The starting design is a 63-residue minibinder against a DUF3887 domain-containing protein from Kordia.

Target: MKKTIYIPLLICISLVYNACNSNASADEPIGKHTFELLQKLDTISSADFGNYFISLEELREFVKDTTIEENFRNAMTKMSKEKYKKGLLQSYEMLKESGERQQINWANITYEEYAFQLRLDNGVTFNDGYLLFTHNAKKYMAKVVSFEYEEKQRLFILSNFELAQ

Starting binder: MSEFDEDDDYPLNSFELISIFLAYFQSDLDVDLKDLNRFARRKLKKGGQTIEEILKEFFEMNQ

The predicted pose of the binder on its target:
């Protein structure tokens, strides 16, 4: 059994995860926002896919907050536009490749659930979230990591999806 | 039967997944997120290493 309890912040949150959705309704738009992105994967360009995420310029402004750890701030400030775009392109390609392997028709997926836990990491309060969706009676999960920027949850990381459960 | 080429389907817990993505963004090296992801999933599938050890190994190999 893995010792996930060595992450003290996650341990405290997982203790009360049965009430975990106390925060979920405040951030429901990010779940629908991400689901709408997934519904478009068969037709969306890589550039338009990237527009669903926080931009690098917005990220650089966000990390000027002095409570954010210096290593994280420096990495985001120094990261090139090319590296950021390349990461988004590779996320896009991984999702599309996995969709082809699972024979997903993205326009036909059904929204099931979005939920999250708060995660403090590098001085950033992340919504460490998951999005559940179905296609042809199979349930899938994608991890959705976001944080608040200008009073809205902004998409930061969207994982490749996997079979739920 | 060979599963080597489908490493993207190996399940990760949320800690492992976020660690991979954050390490990619925090790295000064010109590495591909796809290569990092595949390397990490393959190593985790074999077992015996933490995600932190795996990430350290990857970036040392790619300097």
């Amino acid at each position: 059994m893995k010792k996930t309890i060595y992450i003290p912040l996650l341990i405290c949150i997982s203790l009360v995860y049965n009430a975990c959705n106390s925060n979920a309704s405040a951030d429901e738009p990010i779940g629908k926002h991400t689901f709408e992105l997934l519904q478009k994967l068969d037709t969306i360009s890589s550039a338009d896919f990237g527009n669903y995420f926080i931009s690098l310029e917005e990220l650089r402004e966000f990390v000027k907050d002095t409570t954010i750890e210096e290593n994280f701030r420096n990495a985001m400030t120094k990261m090139s536009k090319e590296k950021y775009k390349k990461g988004l392109l590779q996320s896009y390609e991984m999702l599309k490749e996995s969709g082809e392997r699972q024979q997903i028709n993205w326009a036909n997926i059904t929204y099931e659930e979005y939920a999250f836990q708060l995660r403090l990491d590098n001085g950033v309060t992340f919504n460490d979230g998951y999005l559940l969706f179905t296609h042809n009676a199979k349930k899938y999960m994608a991890k959705v990591v976001s944080f608040e920027y200008e009073e809205k949850q902004r998409l930061f990381i969207l994982s490749n999806f996997e079979l739920a459960q | 039967m060979s599963e080597f080429d489908e490493d993207d389907d190996y399940p990760l817990n949320s800690f492992e997944l976020i660690s991979i993505f954050l390490a990619y963004f925090q790295s000064d090296l010109d590495v591909d997120l796809k290569d990092l992801n595949r390397f990490a999933r393959r190593k985790l599938k074999k077992g015996g290493q933490t995600i932190e050890e795996i990430l350290k190994e990857f970036f040392e190999m790619n300097q």

The binder's first helix lays Leu17, Ile18 and Phe21 against the target's strands, and Tyr24, Phe25 and Gln26 against its helices. Further along, binder Asp30, Asp32 and Lys34 form salt bridges with target Lys86 and Glu97. All structures and changes in binding here are computed predictions, with no laboratory measurement. Each trial mutates the baseline, the best binder so far.

## Trial 1

Glu6→Asp/Tyr24→Trp changes a loop residue with no steady contact and a helix residue that packs and hydrogen-bonds at target Lys83 and Gly87. The variant ranks about level, so the baseline stays. In a shifted pose, tryptophan loses the bond to Gly87 but adds packing on target Lys86, which may compensate.

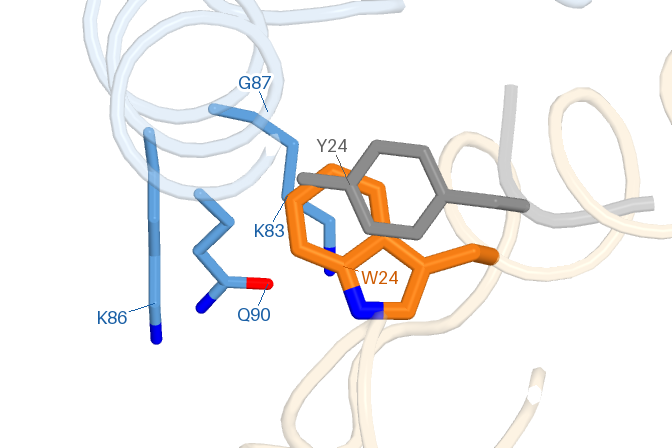
Tyr24→Trp beside target Lys83, Lys86 and Gly87, with the old side chain gray, the new one orange and target residues blue. Only one of the repeated predictions is pictured each time, with dashes for its possible hydrogen bonds; some don't hold up in repeat predictions, and the text doesn't count them.

## Trial 2

In Glu6→Phe/Pro11→Arg, only the proline starts near the target, grazing its Glu162. The pair is predicted to be tolerated, without gain. The pose shifts and arginine forms a salt bridge with Glu162, perhaps too exposed to add much.

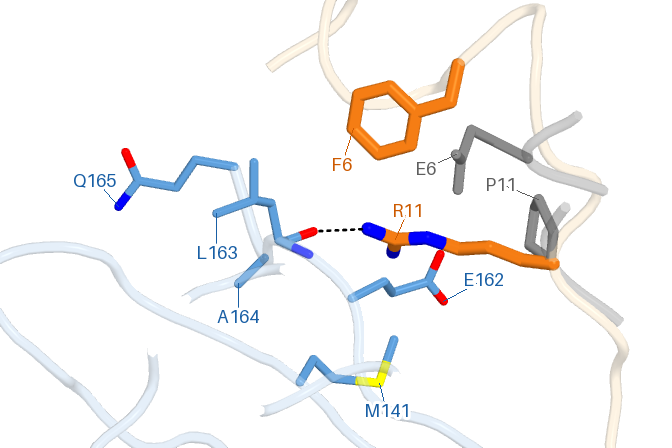
Pro11→Arg/Glu6→Phe near target Met141, Glu162 and Leu163, with the old binder overlaid on the new pose.

## Trial 3

Asp8→Ser/Leu33→Asn replaces a loop acid that brushes target Arg101 and Asn160, and a second-helix leucine resting on target Gln90. It ranks lower and yields no reliable pose. Losing leucine's nonpolar surface could be responsible, as could losing the charge.

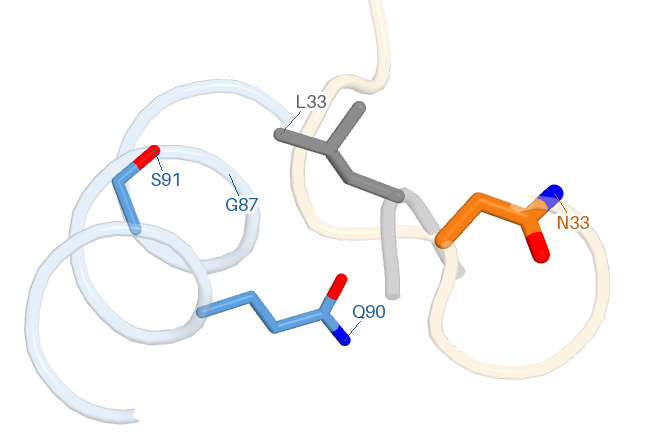
Leu33→Asn overlaid on the baseline's pose, near target Gly87, Gln90 and Ser91.

## Trial 4

Phe25→Arg/Asp32→Asn alters the ring packed against target Met76, Met79, Tyr84 and Phe156, and the acid bound to target Lys86 and Gln90. The pair is predicted to be severely damaging, and the binder cannot be placed with confidence. Putting a charge into that hydrophobic patch is the likeliest cause, though neutralizing the acid may contribute.

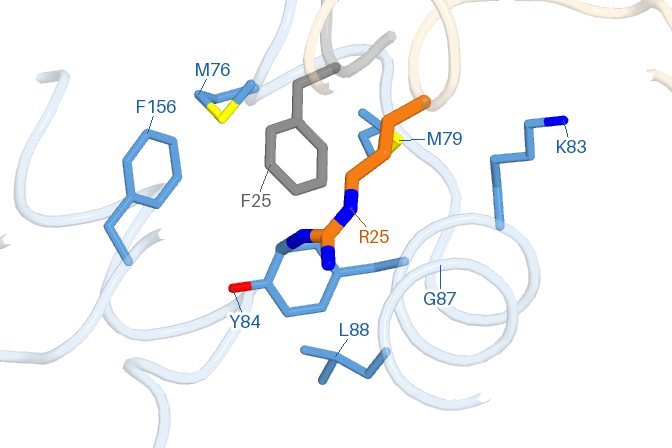
Phe25→Arg among target Met76, Met79, Tyr84 and Phe156.

## Trial 5

Asp8→Glu/Phe25→Tyr lengthens the acid near target Arg101 and adds a hydroxyl to the ring in the hydrophobic patch. This variant ranks far higher and becomes the baseline. Glutamate forms a salt bridge with Arg101 and a hydrogen bond with target Ser98, while tyrosine packs on target Met79, Tyr84 and Gly87. Either the longer reach or the reseated ring could account for the gain.

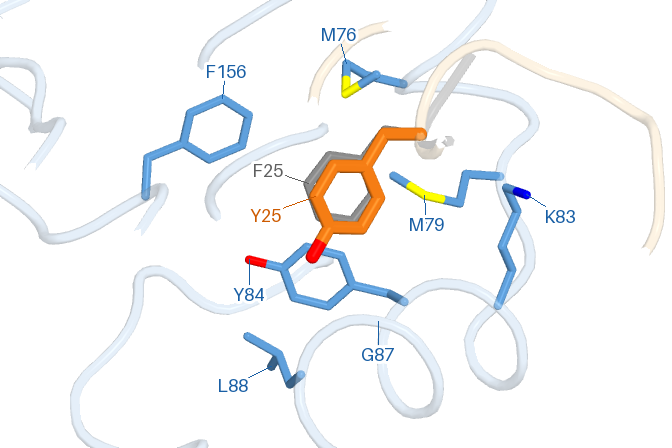
Phe25→Tyr among target Met79, Tyr84 and Gly87.

## Trial 6

Phe15→Met/Phe21→Leu removes two first-helix rings, one skimming target Arg119, the other lying on target Ile157. The ranking hardly moves. Methionine packs on Arg119, and leucine on Ile157 and target Phe156, in a shifted pose that costs binder Tyr24 hydrogen bonds. Neither position seems to require a ring.

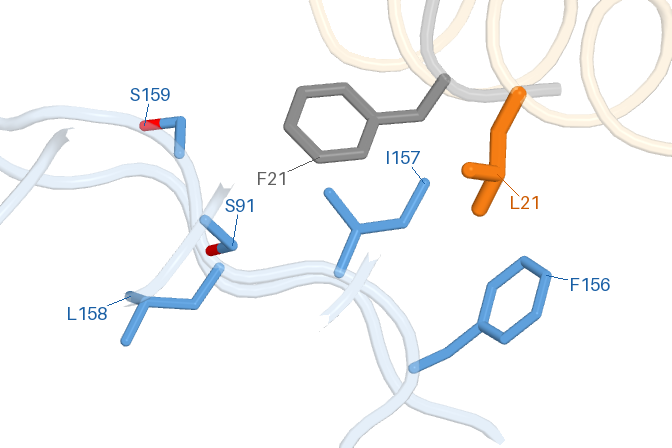
Phe21→Leu beside target Phe156 and Ile157.

## Trial 7

Val31→Thr/Lys34→Arg changes a loop valine grazing target Lys86 and a lysine that contacts target Gln90 and Met94 and pairs with Glu93 and Glu97. The result ranks lower. Arginine keeps both salt bridges but leaves Gln90, and binder Asp32 loses Lys86. Charge alone may not preserve the fit here, although threonine could also be the cause.

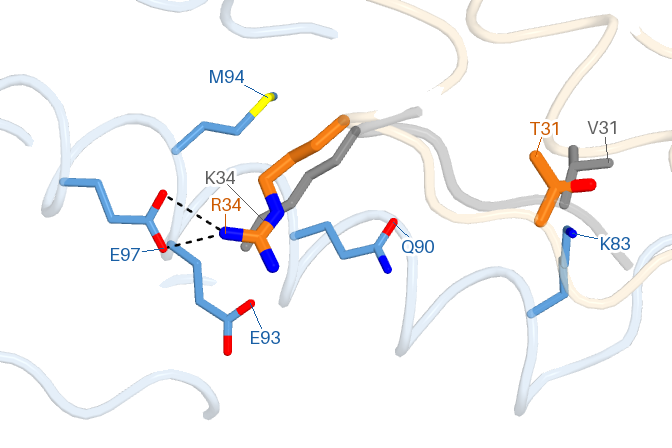
Lys34→Arg/Val31→Thr near target Gln90, Glu93, Met94 and Glu97.

## Trial 8

Leu22→Phe/Tyr25→Asn enlarges the residue on target Phe72 and Phe156 and shrinks the one on target Met79, Tyr84 and Gly87. The prediction is strongly damaging. As the pose shifts, phenylalanine meets target Phe72, Ala75 and Met76, while asparagine retains only Met79. A small polar side chain probably covers this patch poorly.

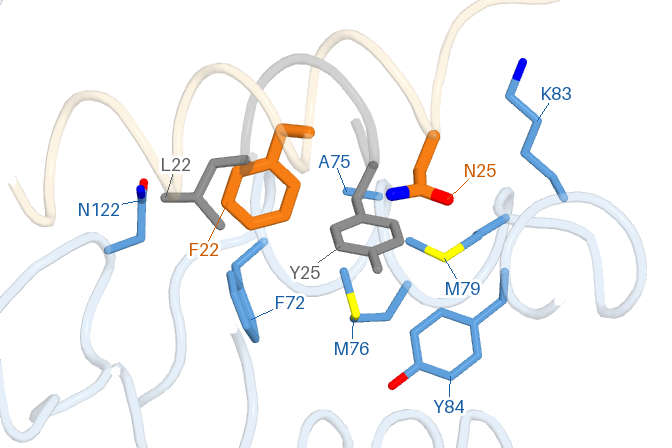
Tyr25→Asn/Leu22→Phe near target Phe72, Met76, Met79 and Tyr84.

## Trial 9

Gln26→Lys/Asn37→Tyr replaces two amides, which rest on target Ala75 and Met94 respectively. The pair is predicted to be highly advantageous and forms the new baseline. The pose shifts, and lysine keeps Ala75 while hydrogen-bonding to target Asn71. Tyrosine stays on Met94, plausibly covering it better. Their contributions cannot be separated, but Gln26 also reached Asn71 in trials 1 and 6 without a gain, so that bond may not be the whole explanation.

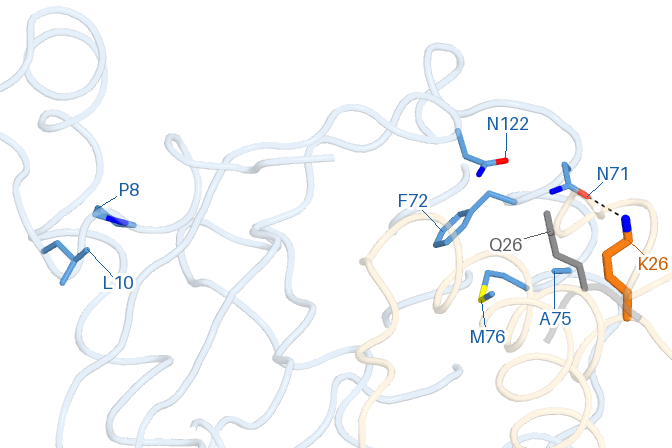
Gln26→Lys beside target Asn71, Phe72 and Ala75.

## Trial 10

Leu17→Phe/Ser27→Met enlarges a leucine on target Lys143 and a loop serine whose backbone bonds to target Lys83. It ranks far lower. Methionine keeps that bond, and phenylalanine adds target Val145, Ile157 and Ser159. However, the pose shifts, with binder Ile18 leaving target Phe126 and binder Leu22 leaving target Phe72. The added bulk may unseat the helix.

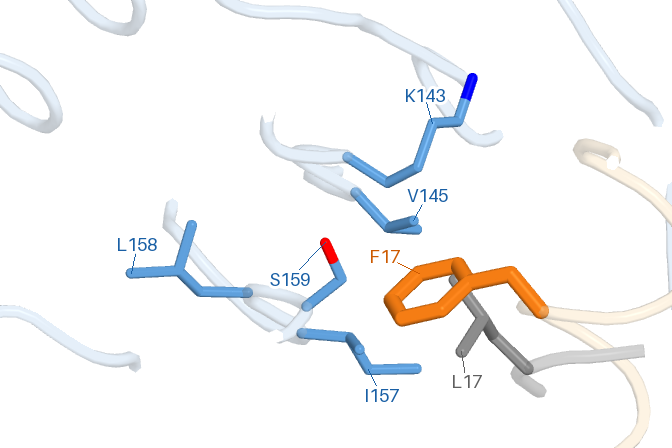
Leu17→Phe beside target Lys143, Val145, Ile157 and Ser159.

## Trial 11

Glu8→Asn/Leu22→Phe changes the loop acid, which now has no steady partner, and the leucine on target Phe72. This pair is predicted to be damaging. Asparagine makes only glancing contacts, and phenylalanine spreads onto target Ala75 and Met76, while binder Ile18 loses target Phe126. Both variants with Phe22 rank lower, hinting at crowding, though neither isolates it.

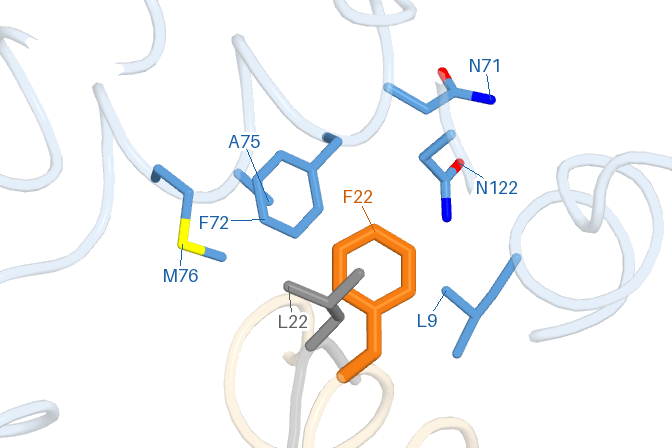
Leu22→Phe beside target Phe72, Ala75 and Met76.

## Trial 12

Phe4→Tyr/Leu29→Ile involves two loop residues, the first without steady contact and the second just grazing target Lys83. The ranking is essentially unchanged. Each replacement behaves like its predecessor, as expected of conservative mutations at the periphery.

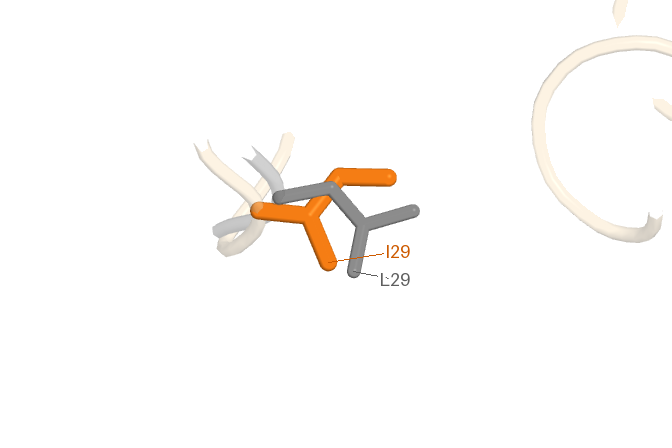
Leu29→Ile, with no target residue close enough to draw.

## Trial 13

Asn13→Phe/Arg38→Leu replaces a loop residue brushing target Lys143 and an arginine that pairs with target Glu97 but lies near target Arg101. The change is predicted to be neutral. Neither new residue holds a contact, so the lost attraction and relieved repulsion may roughly cancel.

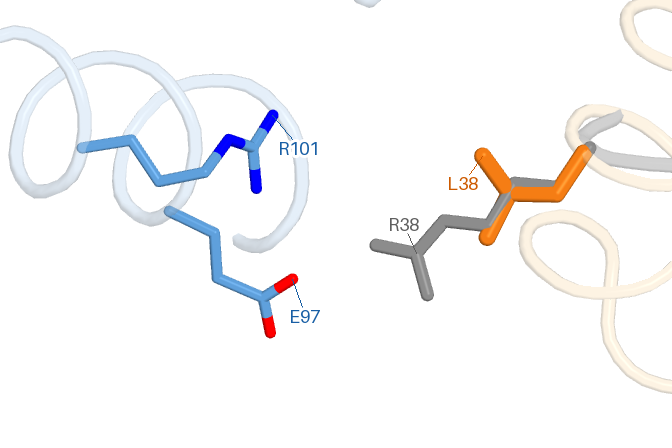
Arg38→Leu near target Glu97 and Arg101.

## Trial 14

Pro11→Ala/Asp32→Glu alters a proline skimming target Met141 and Glu162 and an acid hydrogen-bonded to target Gln90. It ranks alongside the baseline, which is kept. Glutamate holds Gln90 and restores the salt bridge to target Lys86, but solvent exposure may limit its value.

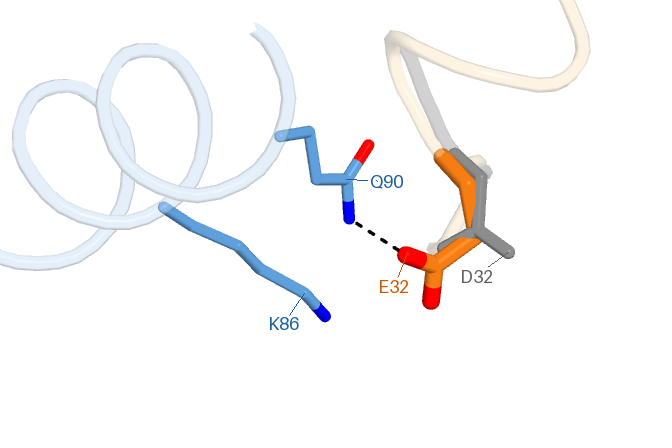
Asp32→Glu beside target Lys86 and Gln90.

## Trial 15

Tyr10→Glu/Leu12→Gln makes two loop residues more polar, where they lightly touch target Glu162 and Lys143 respectively. The variant ranks lower. Both replacements graze Glu162, and binder Lys26 loses its bond to target Asn71. These faint local contacts do not explain the drop.

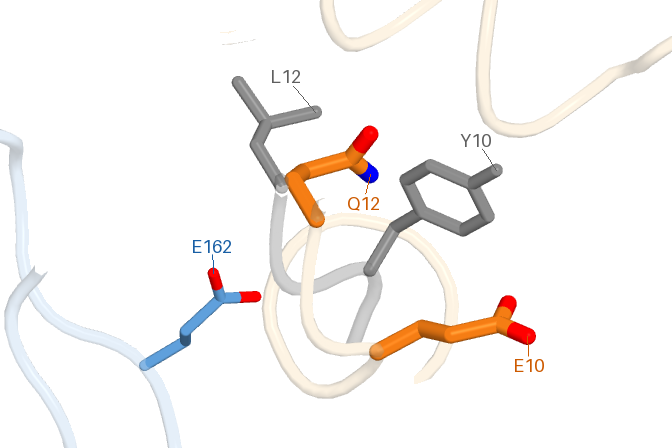
Tyr10→Glu/Leu12→Gln near target Glu162, with the old binder overlaid on the new pose.

## Trial 16

Pro11→Asp/Phe15→Ile changes the proline near target Met141 and Glu162 and a ring grazing target Asp121. Both together are predicted to be tolerated, with no advantage. Isoleucine packs on target Arg119, and aspartate sits near the like-charged Glu162. Position 11 has accepted positive, neutral and negative residues, suggesting it matters little.

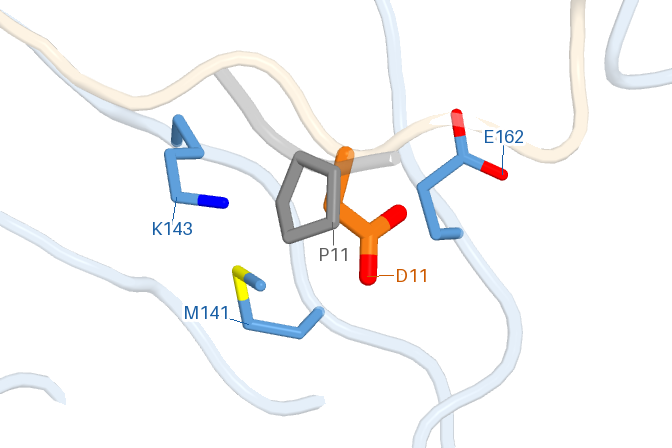
Pro11→Asp near target Met141, Lys143 and Glu162.

## Trial 17

Tyr25→Met/Lys26→Met replaces the ring on target Met79 and Tyr84 and the lysine on target Asn71 and Ala75. The pair ranks lower. In a shifted pose, binder Met25 contacts target Met76, Met79 and Phe156 but not Tyr84, while binder Met26 packs on target Phe72 and Ala75 without the Asn71 bond. Hydrophobicity alone seems insufficient at one or both positions.

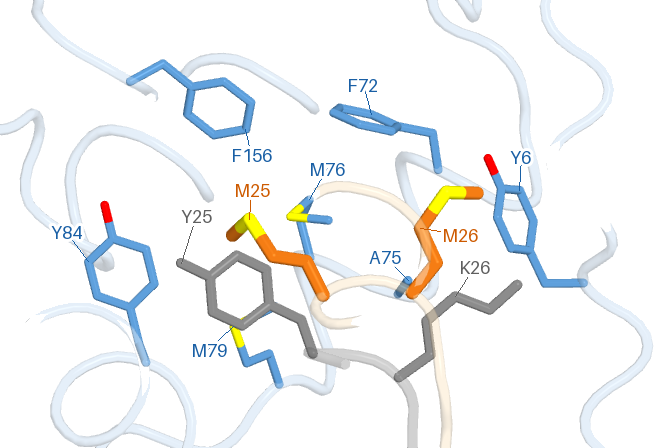
Tyr25→Met/Lys26→Met near target Phe72, Ala75, Met79 and Tyr84.

## The best design and what the target favors

The best design comes from trial 9 and carries Asp8→Glu/Phe25→Tyr/Gln26→Lys/Asn37→Tyr. It ranks far above the start, with a confidently predicted interface.

Final binder: MSEFDEDEDYPLNSFELISIFLAYYKSDLDVDLKDLYRFARRKLKKGGQTIEEILKEFFEMNQ

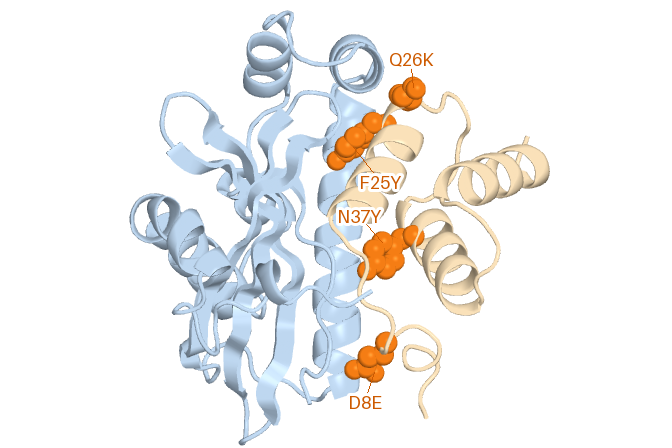
The final complex, with the target pale blue, the binder pale orange and side chains that differ from the start as orange spheres.

Because mutations came in pairs, preferences at single positions are inferences. The predictions favor an aromatic residue at binder position 25 against target Met79 and Tyr84, with tyrosine in the best design. Around it, they favor lysine at 26 toward target Asn71, leucines at 17 and 22, and nonpolar side chains at 18 and 21 over the target's strands. Binder positions 24 and 27 supply backbone bonds to target Lys83.

Along the target helix bearing Gln90, Met94 and Glu97, the predictions favor binder Leu33, Lys34 and Tyr37, preceded by acids at 30 and 32 near target Lys86. Glutamate at binder position 8 is worth keeping despite its unsteady contact, while 4, 6, 11, 13, 15 and 38 appear permissive.

The predictions argue against losing the ring at 25, adding bulk at 17 or 22, and making 33 or the 10 and 12 pair more polar. Extra contacts from a larger side chain are a poor guide when neighboring residues lose their own.